Interviewer: This site on a GrpB family protein from Rhizobium mixes aromatic rings with charged side chains, so a binder has to cover greasy surface while giving polar groups partners. Ours is a nanobody, numbered sequentially rather than by an antibody scheme.

The target: MRIEIEEPRQSWGEDFAALKRVIMRVAPAGAYLHHIGSTAIPGLPAKDIIDLQLTVNDLVDVDADALEQAGFERRPIVTDHCPPGFDLPEGDLRKAFYRSKGRPANLHVRERGRFNQRYSLFCRDFLRAHPTRQAPMR

The starting nanobody: QLQLVESGGGLVQAGGSLRLSCTASGSTFLMGWFRQGPGKEREFVAVIAVSSGSTYYVDSVKGRFTISRDNAKNTLYLQMNSLKSEDTAVYYCAAQGGGDDLNTYWGKGTRVTVSS

Here is the predicted structure of the unmutated complex.
Amino acid sequence: MRIEIEEPRQSWGEDFAALKRVIMRVAPAGAYLHHIGSTAIPGLPAKDIIDLQLTVNDLVDVDADALEQAGFERRPIVTDHCPPGFDLPEGDLRKAFYRSKGRPANLHVRERGRFNQRYSLFCRDFLRAHPTRQAPMR
Amino acid sequence: QLQLVESGGGLVQAGGSLRLSCTASGSTFLMGWFRQGPGKEREFVAVIAVSSGSTYYVDSVKGRFTISRDNAKNTLYLQMNSLKSEDTAVYYCAAQGGGDDLNTYWGKGTRVTVSS
Repeated sequence: MRIEIEEPRQSWGEDFAALKRVIMRVAPAGAYLHHIGSTAIPGLPAKDIIDLQLTVNDLVDVDADALEQAGFERRPIVTDHCPPGFDLPEGDLRKAFYRSKGRPANLHVRERGRFNQRYSLFCRDFLRAHPTRQAPMR
Repeated sequence: QLQLVESGGGLVQAGGSLRLSCTASGSTFLMGWFRQGPGKEREFVAVIAVSSGSTYYVDSVKGRFTISRDNAKNTLYLQMNSLKSEDTAVYYCAAQGGGDDLNTYWGKGTRVTVSS
């Protein structure tokens, strides 16, 4: 599917909330979910794809079959790319990745406390705190 | 609540240097500097990962600014050299909490004015 950059949609927050209800029914104990990426930033043009981060204590705790039954297809991506300028051990970048079969969405599963889990939230919070950076075409 | 206190801002002539400091009241995972110039959007300047010491800079400050941290004092620094008029801004410290604290905290800012 080809997804173009769009003006912000008010429904992106509601789309996240709906996906959260589905994912959290099958998530491991102690897990929590965040809306990340461009659609989590009010007023920012973005592709119409919801990025979600499921934080878990250990990737092996995830019930991949339950996520498949809930409409999330496991993808072979198991490591994030290291951000520019950083030199990080592989364990700080390890992930699981699922793509929604229905409403376009990416589910990033990351371990609590790892660099990749925390960095995505820091970047989101930076963009959220700068409303004038949310002008079209970034 | 993690508290961040910036200092070191002031008036400096173009070509000059200034060092900003930011002291955090508790443990941090990531710390960084942001700035907002007159009539402009707040922009990223530099970030440091506390445990690894890895750093990243916006292109406009590479080679002129250095971000660093004193772990014993829980203090973030920004050494600003070869200052230009376009570096005039309010500089904000930002930090992500350590441990289970995923929140991002901001300081009140310190003003840097670069005169020609």

How should we read the outcomes?

Designer: Every structure and outcome here is computed, plausible but unconfirmed by measurement. Each step is compared with the parent, the best design so far.

Interviewer: What does proline in place of Gly98 do, in the nanobody's third binding loop, CDR3?

Designer: Predicted binding is much weaker. The glycine only grazes target Arg118, but with proline the binder has no reliable placement. Proline may forbid a backbone shape the loop needs.

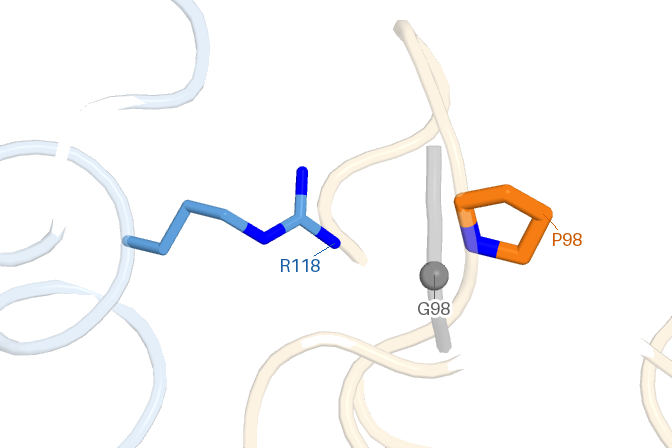
Proline in place of Gly98, with the old side chain gray, the new one orange and target Arg118 blue. Here and below, any dashes link polar atoms that lie close in one sampled model; the description keeps to bonds found in a majority of the models.

Interviewer: And proline in place of Asp100?

Designer: It is predicted to bind far worse. Aspartate forms a salt bridge with target Arg112, and the mutant's position is uncertain. Lost charge or a stiffened loop could be responsible.

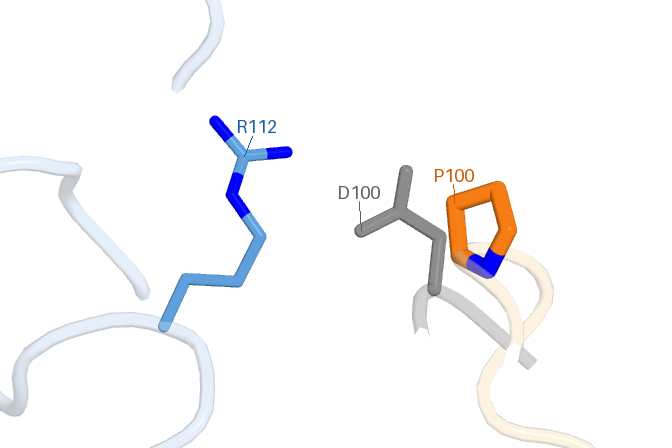
Proline in place of Asp100, with target Arg112.

Interviewer: What about isoleucine in place of Ser52, in CDR2, with glutamine in place of Gly97?

Designer: Predicted binding is much weaker. Ser52 brushes target Leu88, and Gly97's backbone hydrogen-bonds to target Arg118. The pair yields no dependable complex, and neither mutation can be blamed alone.

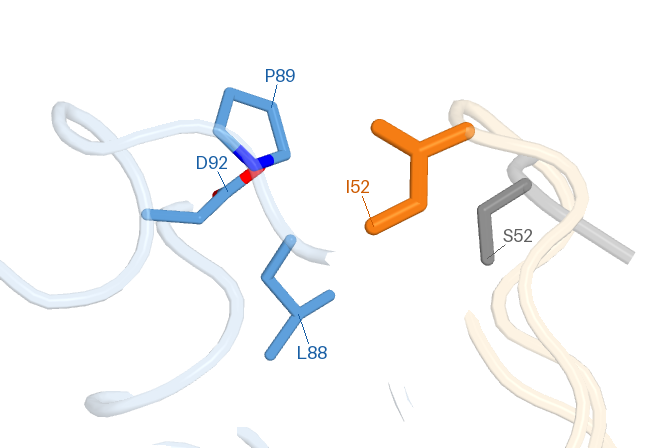
Isoleucine in place of Ser52, with target Leu88, Pro89 and Asp92.

Interviewer: Arginine in place of Asn103, in CDR3?

Designer: Predicted binding is about the same, so the parent stays. Asparagine has no steady contact, and arginine only skims target Asp125. Opposite charges nearby do not guarantee a salt bridge.

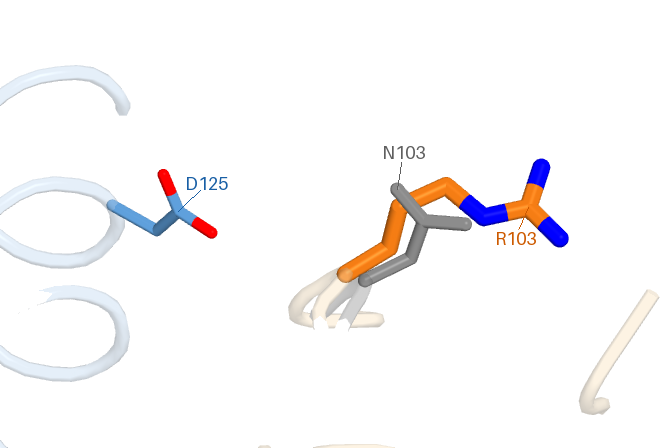
Arginine in place of Asn103, with target Asp125.

Interviewer: In CDR1, how does tyrosine in place of Phe29 fare?

Designer: It leaves predicted binding essentially unchanged and is not kept. Both rings rest against target Phe115 and Arg118. Tyrosine adds a hydrogen bond to Phe115's backbone, which may only repay the cost of taking its hydroxyl out of water.

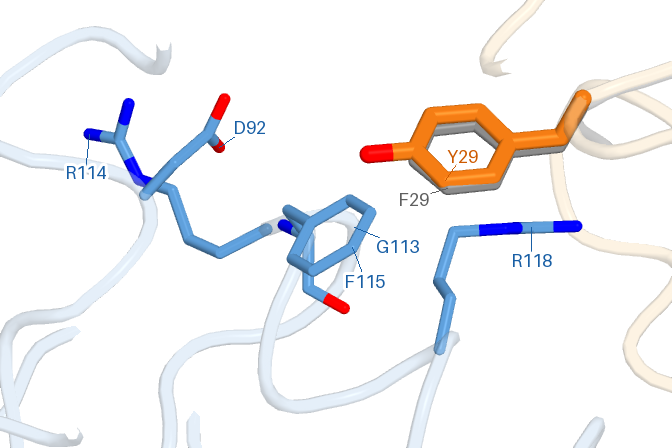
Tyrosine in place of Phe29, with target residues including Phe115 and Arg118.

Interviewer: Isoleucine in place of Leu30, together with valine in place of Ala49?

Designer: That design is predicted to bind far worse. In the parent, Leu30 lies against target Tyr119 and Phe122, while Ala49 scarcely reaches target Phe86 and Phe115. The mutant has no trustworthy placement. Both replacements branch near the backbone and might fit awkwardly, but their effects cannot be separated.

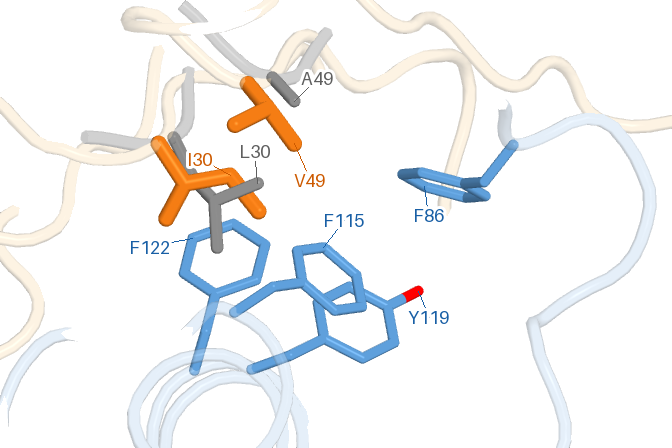
Isoleucine in place of Leu30 and valine in place of Ala49, with target Phe86, Phe115, Tyr119 and Phe122.

Interviewer: What about leucine in place of Ala49, in CDR2?

Designer: Predicted binding is stronger, and this becomes the parent. Leucine settles against target Phe86 and Phe115, which alanine hardly reaches. Its longer nonpolar side chain probably fills space beside the two rings.

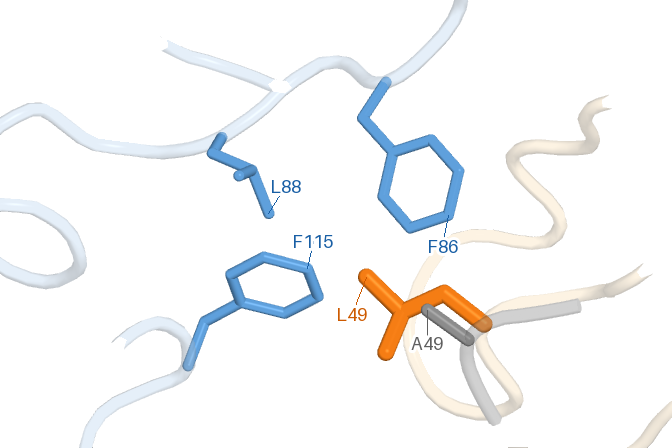
Leucine in place of Ala49, with target Phe86, Leu88 and Phe115.

Interviewer: Just past CDR2, methionine in place of Tyr56?

Designer: This is predicted to bind better and is carried forward. Tyrosine lies against target Pro84 and Phe86, whereas methionine only brushes those two, Pro83 and Tyr119. These lighter contacts do not explain the gain.

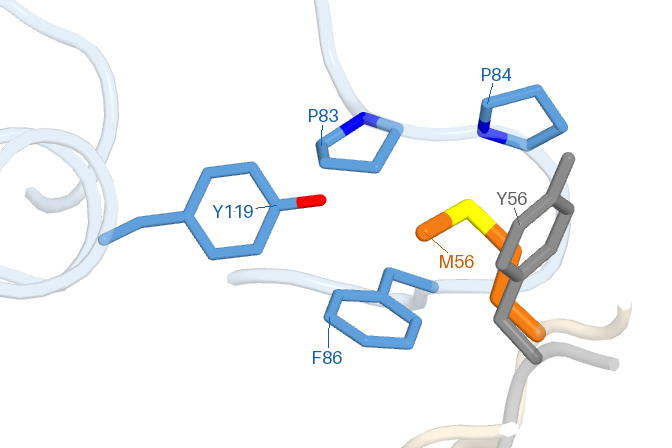
Methionine in place of Tyr56, with target Pro83, Pro84, Phe86 and Tyr119.

Interviewer: What follows from tyrosine in place of Gly97?

Designer: Much weaker predicted binding. The backbone hydrogen bond to target Arg118 survives, and mixed contact changes elsewhere offer no clear cause. Perhaps this stretch of loop needs glycine's flexibility or small size.

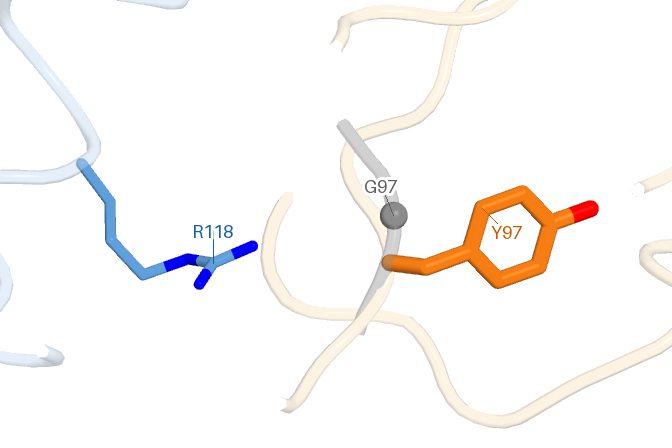
Tyrosine in place of Gly97, with target Arg118.

Interviewer: And tryptophan in place of Met56, with glutamate in place of Leu102?

Designer: Together they make predicted binding stronger, and both enter the parent. Tryptophan lies against target Phe86 and Met137. Glutamate keeps leucine's contacts with target Tyr32, Arg118 and Leu121, and adds hydrogen bonds to Tyr32 and Gln117. A carbon stem with a polar tip plausibly suits that mixed patch, but contacts also shift elsewhere, and neither mutation earns the credit alone.

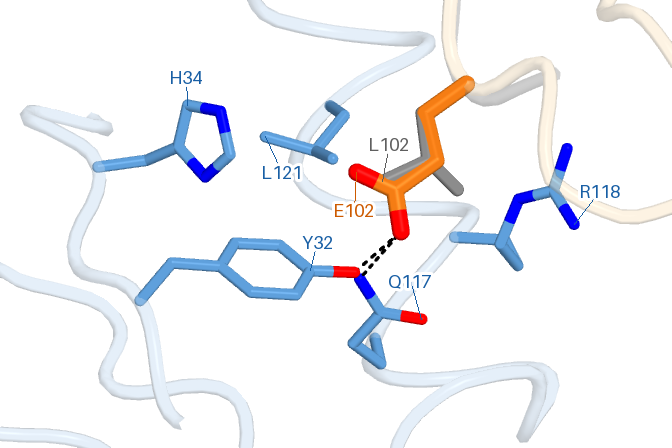
Glutamate in place of Leu102, with target Tyr32, His34, Gln117, Arg118 and Leu121.

Interviewer: Just before CDR2, tryptophan in place of Val47?

Designer: Predicted binding is far weaker. Valine contacts target Met137, and tryptophan adds Phe86 and Tyr119. However, binder Phe44 loses target Phe122 and Phe126, and binder Leu30 loses target Phe115. The bulky ring may prop its neighbours away.

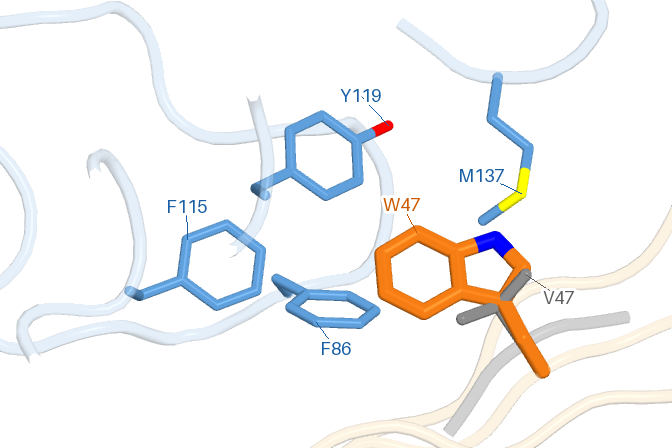
Tryptophan in place of Val47, with target Phe86, Phe115, Tyr119 and Met137.

Interviewer: How about tyrosine in place of Ser54?

Designer: It is predicted to bind worse. Like serine, it contacts target Phe86 and hydrogen-bonds to Asp87's backbone, and it also leans on Asp87 and Leu88. Among other shifts, though, binder Leu49 loses target Phe86, so the ring may displace useful packing.

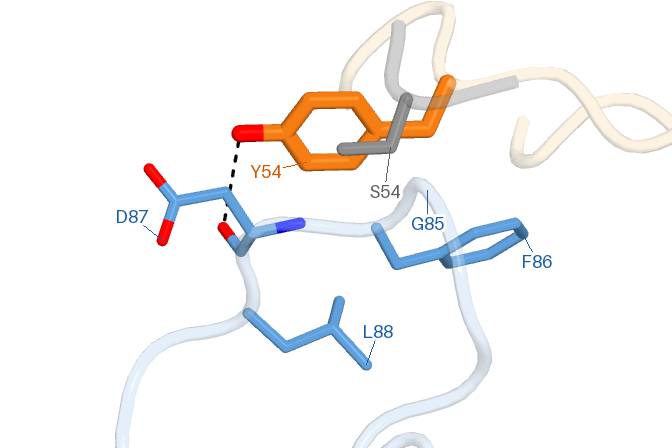
Tyrosine in place of Ser54, with target Gly85, Phe86, Asp87 and Leu88.

Interviewer: Tyrosine in place of Leu49?

Designer: Predicted binding holds about level, and leucine stays. Tyrosine retains target Phe86 and Phe115, reaches Leu88 and hydrogen-bonds to Asp92, while binder Leu30 loses target Phe115. Covering the two rings seems to be what counts, and leucine already does that.

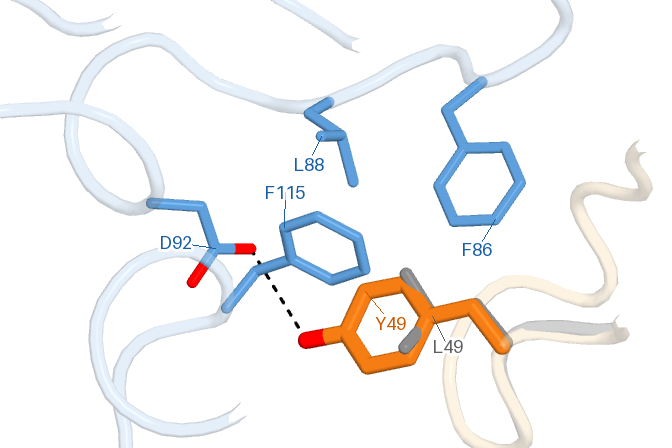
Tyrosine in place of Leu49, with target Phe86, Leu88, Asp92 and Phe115.

Interviewer: What of tryptophan in place of Phe29, with asparagine in place of Thr104?

Designer: The pair is predicted to bind much worse. Tryptophan keeps target Phe115 and Arg118 and adds Tyr119. Asparagine keeps target Phe122 and Asp125 and adds a hydrogen bond to Leu121's backbone. Elsewhere, binder Phe44 and Gln96 lose target Phe122, although binder Phe34 gains it. Either mutation could be disturbing the fit.

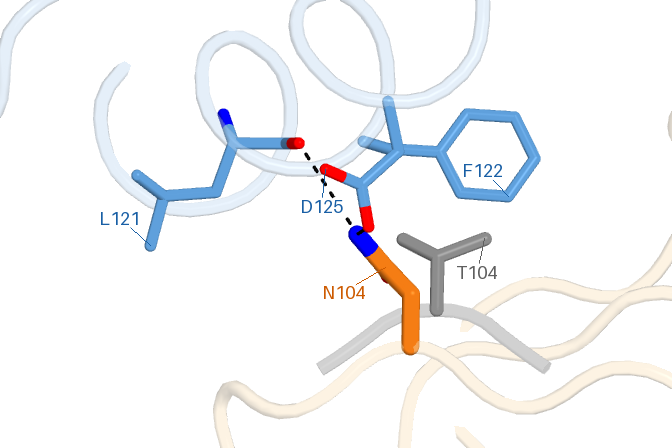
Asparagine in place of Thr104, with target Leu121, Phe122 and Asp125.

Interviewer: Early in CDR3, leucine in place of Gln96?

Designer: Predicted binding is far weaker. Glutamine lies against target Arg118 and Phe122 and hydrogen-bonds to Arg118's backbone. Leucine's side chain cannot make that bond, and no reliable complex emerges, suggesting that the amide is an anchor.

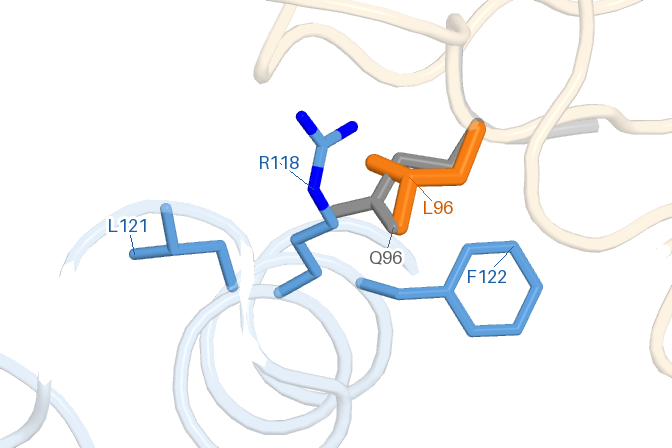
Leucine in place of Gln96, with target Arg118, Leu121 and Phe122.

Interviewer: Serine in place of Leu49?

Designer: This step weakens predicted binding. Leucine's contacts with target Phe86 and Phe115 dwindle to a light touch, probably because serine is too small and polar to cover them.

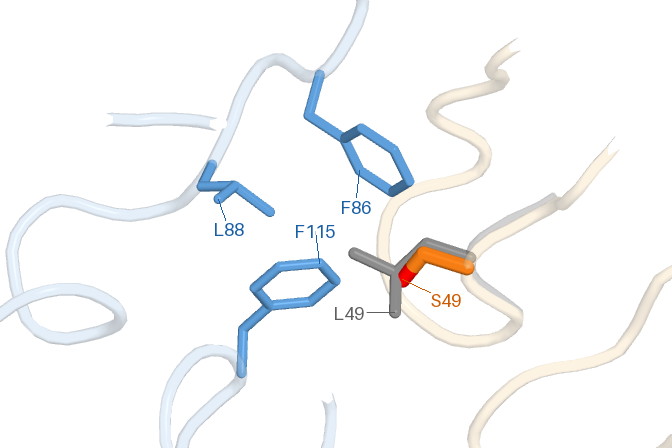
Serine in place of Leu49, with target Phe86, Leu88 and Phe115.

Interviewer: And aspartate in place of Leu49?

Designer: It is predicted to bind worse. Aspartate resembles leucine in shape and still meets target Phe86 and Phe115. The likely cost is burying a charge against nonpolar rings.

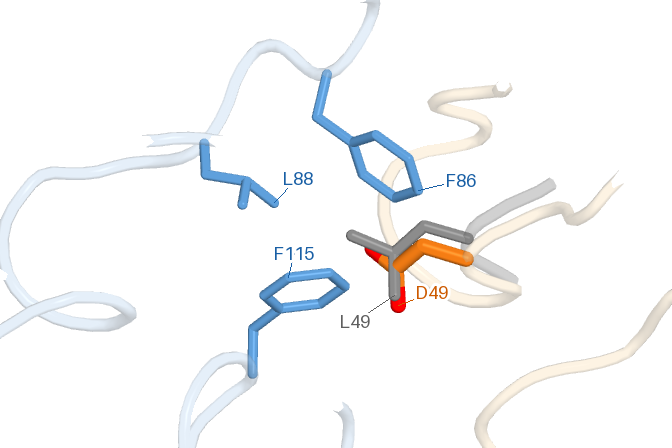
Aspartate in place of Leu49, with target Phe86, Leu88 and Phe115.

Interviewer: What does methionine in place of Asn103 do?

Designer: Predicted binding is weaker. In this parent asparagine grazes target Asp125, whereas methionine rests on target Arg138 and the whole binder shifts. Binder Arg42 gains contacts around target Phe126, but binder Leu30 loses target Phe115, which may be a poor trade.

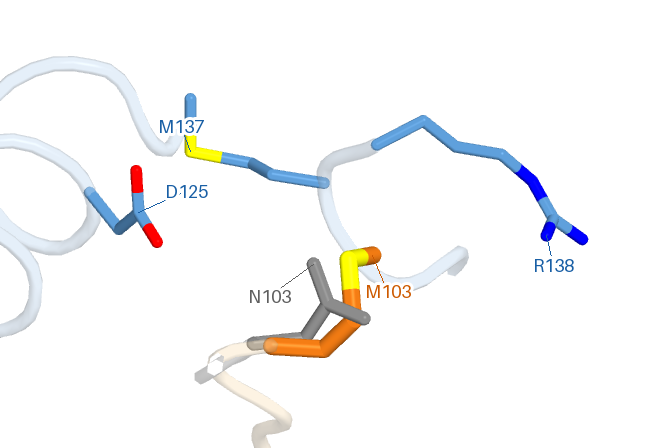
Methionine in place of Asn103, with target Asp125, Met137 and Arg138.

Interviewer: Which design comes out best overall?

Designer: The one with leucine in place of Ala49, tryptophan in place of Tyr56 and glutamate in place of Leu102. It is predicted to bind far better than the start, with a confidently modelled interface.

Its sequence: QLQLVESGGGLVQAGGSLRLSCTASGSTFLMGWFRQGPGKEREFVAVILVSSGSTWYVDSVKGRFTISRDNAKNTLYLQMNSLKSEDTAVYYCAAQGGGDDENTYWGKGTRVTVSS

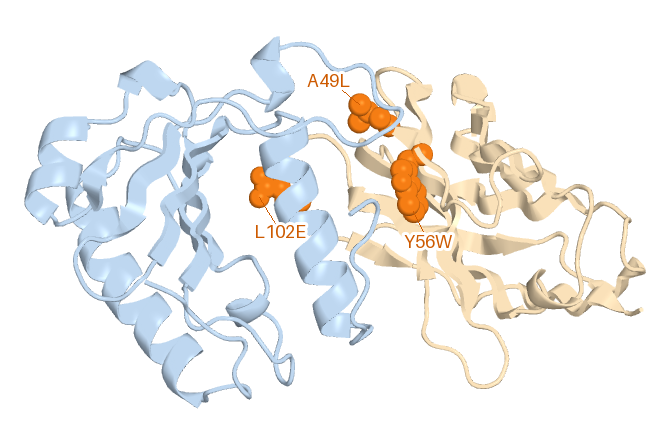
The final complex, with the target pale blue, the binder pale orange and side chains that differ from the start as orange spheres.

Interviewer: So what does this target want from a binder?

Designer: The predictions favor nonpolar cover for its aromatic rings. Binder position 49 suits a sizeable uncharged side chain, leucine or tyrosine, against target Phe86 and Phe115. Binder Phe29, Leu30 and Phe44 between them cover target Phe115, Tyr119, Phe122 and Phe126. Binder Trp56 and Glu102 are favored as a pair, one meeting target Phe86 and Met137, the other hydrogen-bonding to target Tyr32 and Gln117.

They also favor an intact polar grip on target Arg118, from binder Gln96 and the backbone of Gly97, Gly99 and Asp101, with binder Thr104 bonding to target Asp125.

In the binder, they argue against proline at 98 or 100, leucine at 96, methionine at 103, large rings at 47, 54 or 97, and a small or negatively charged residue at 49. Added contacts at one position are best judged by what happens to the rest of the interface.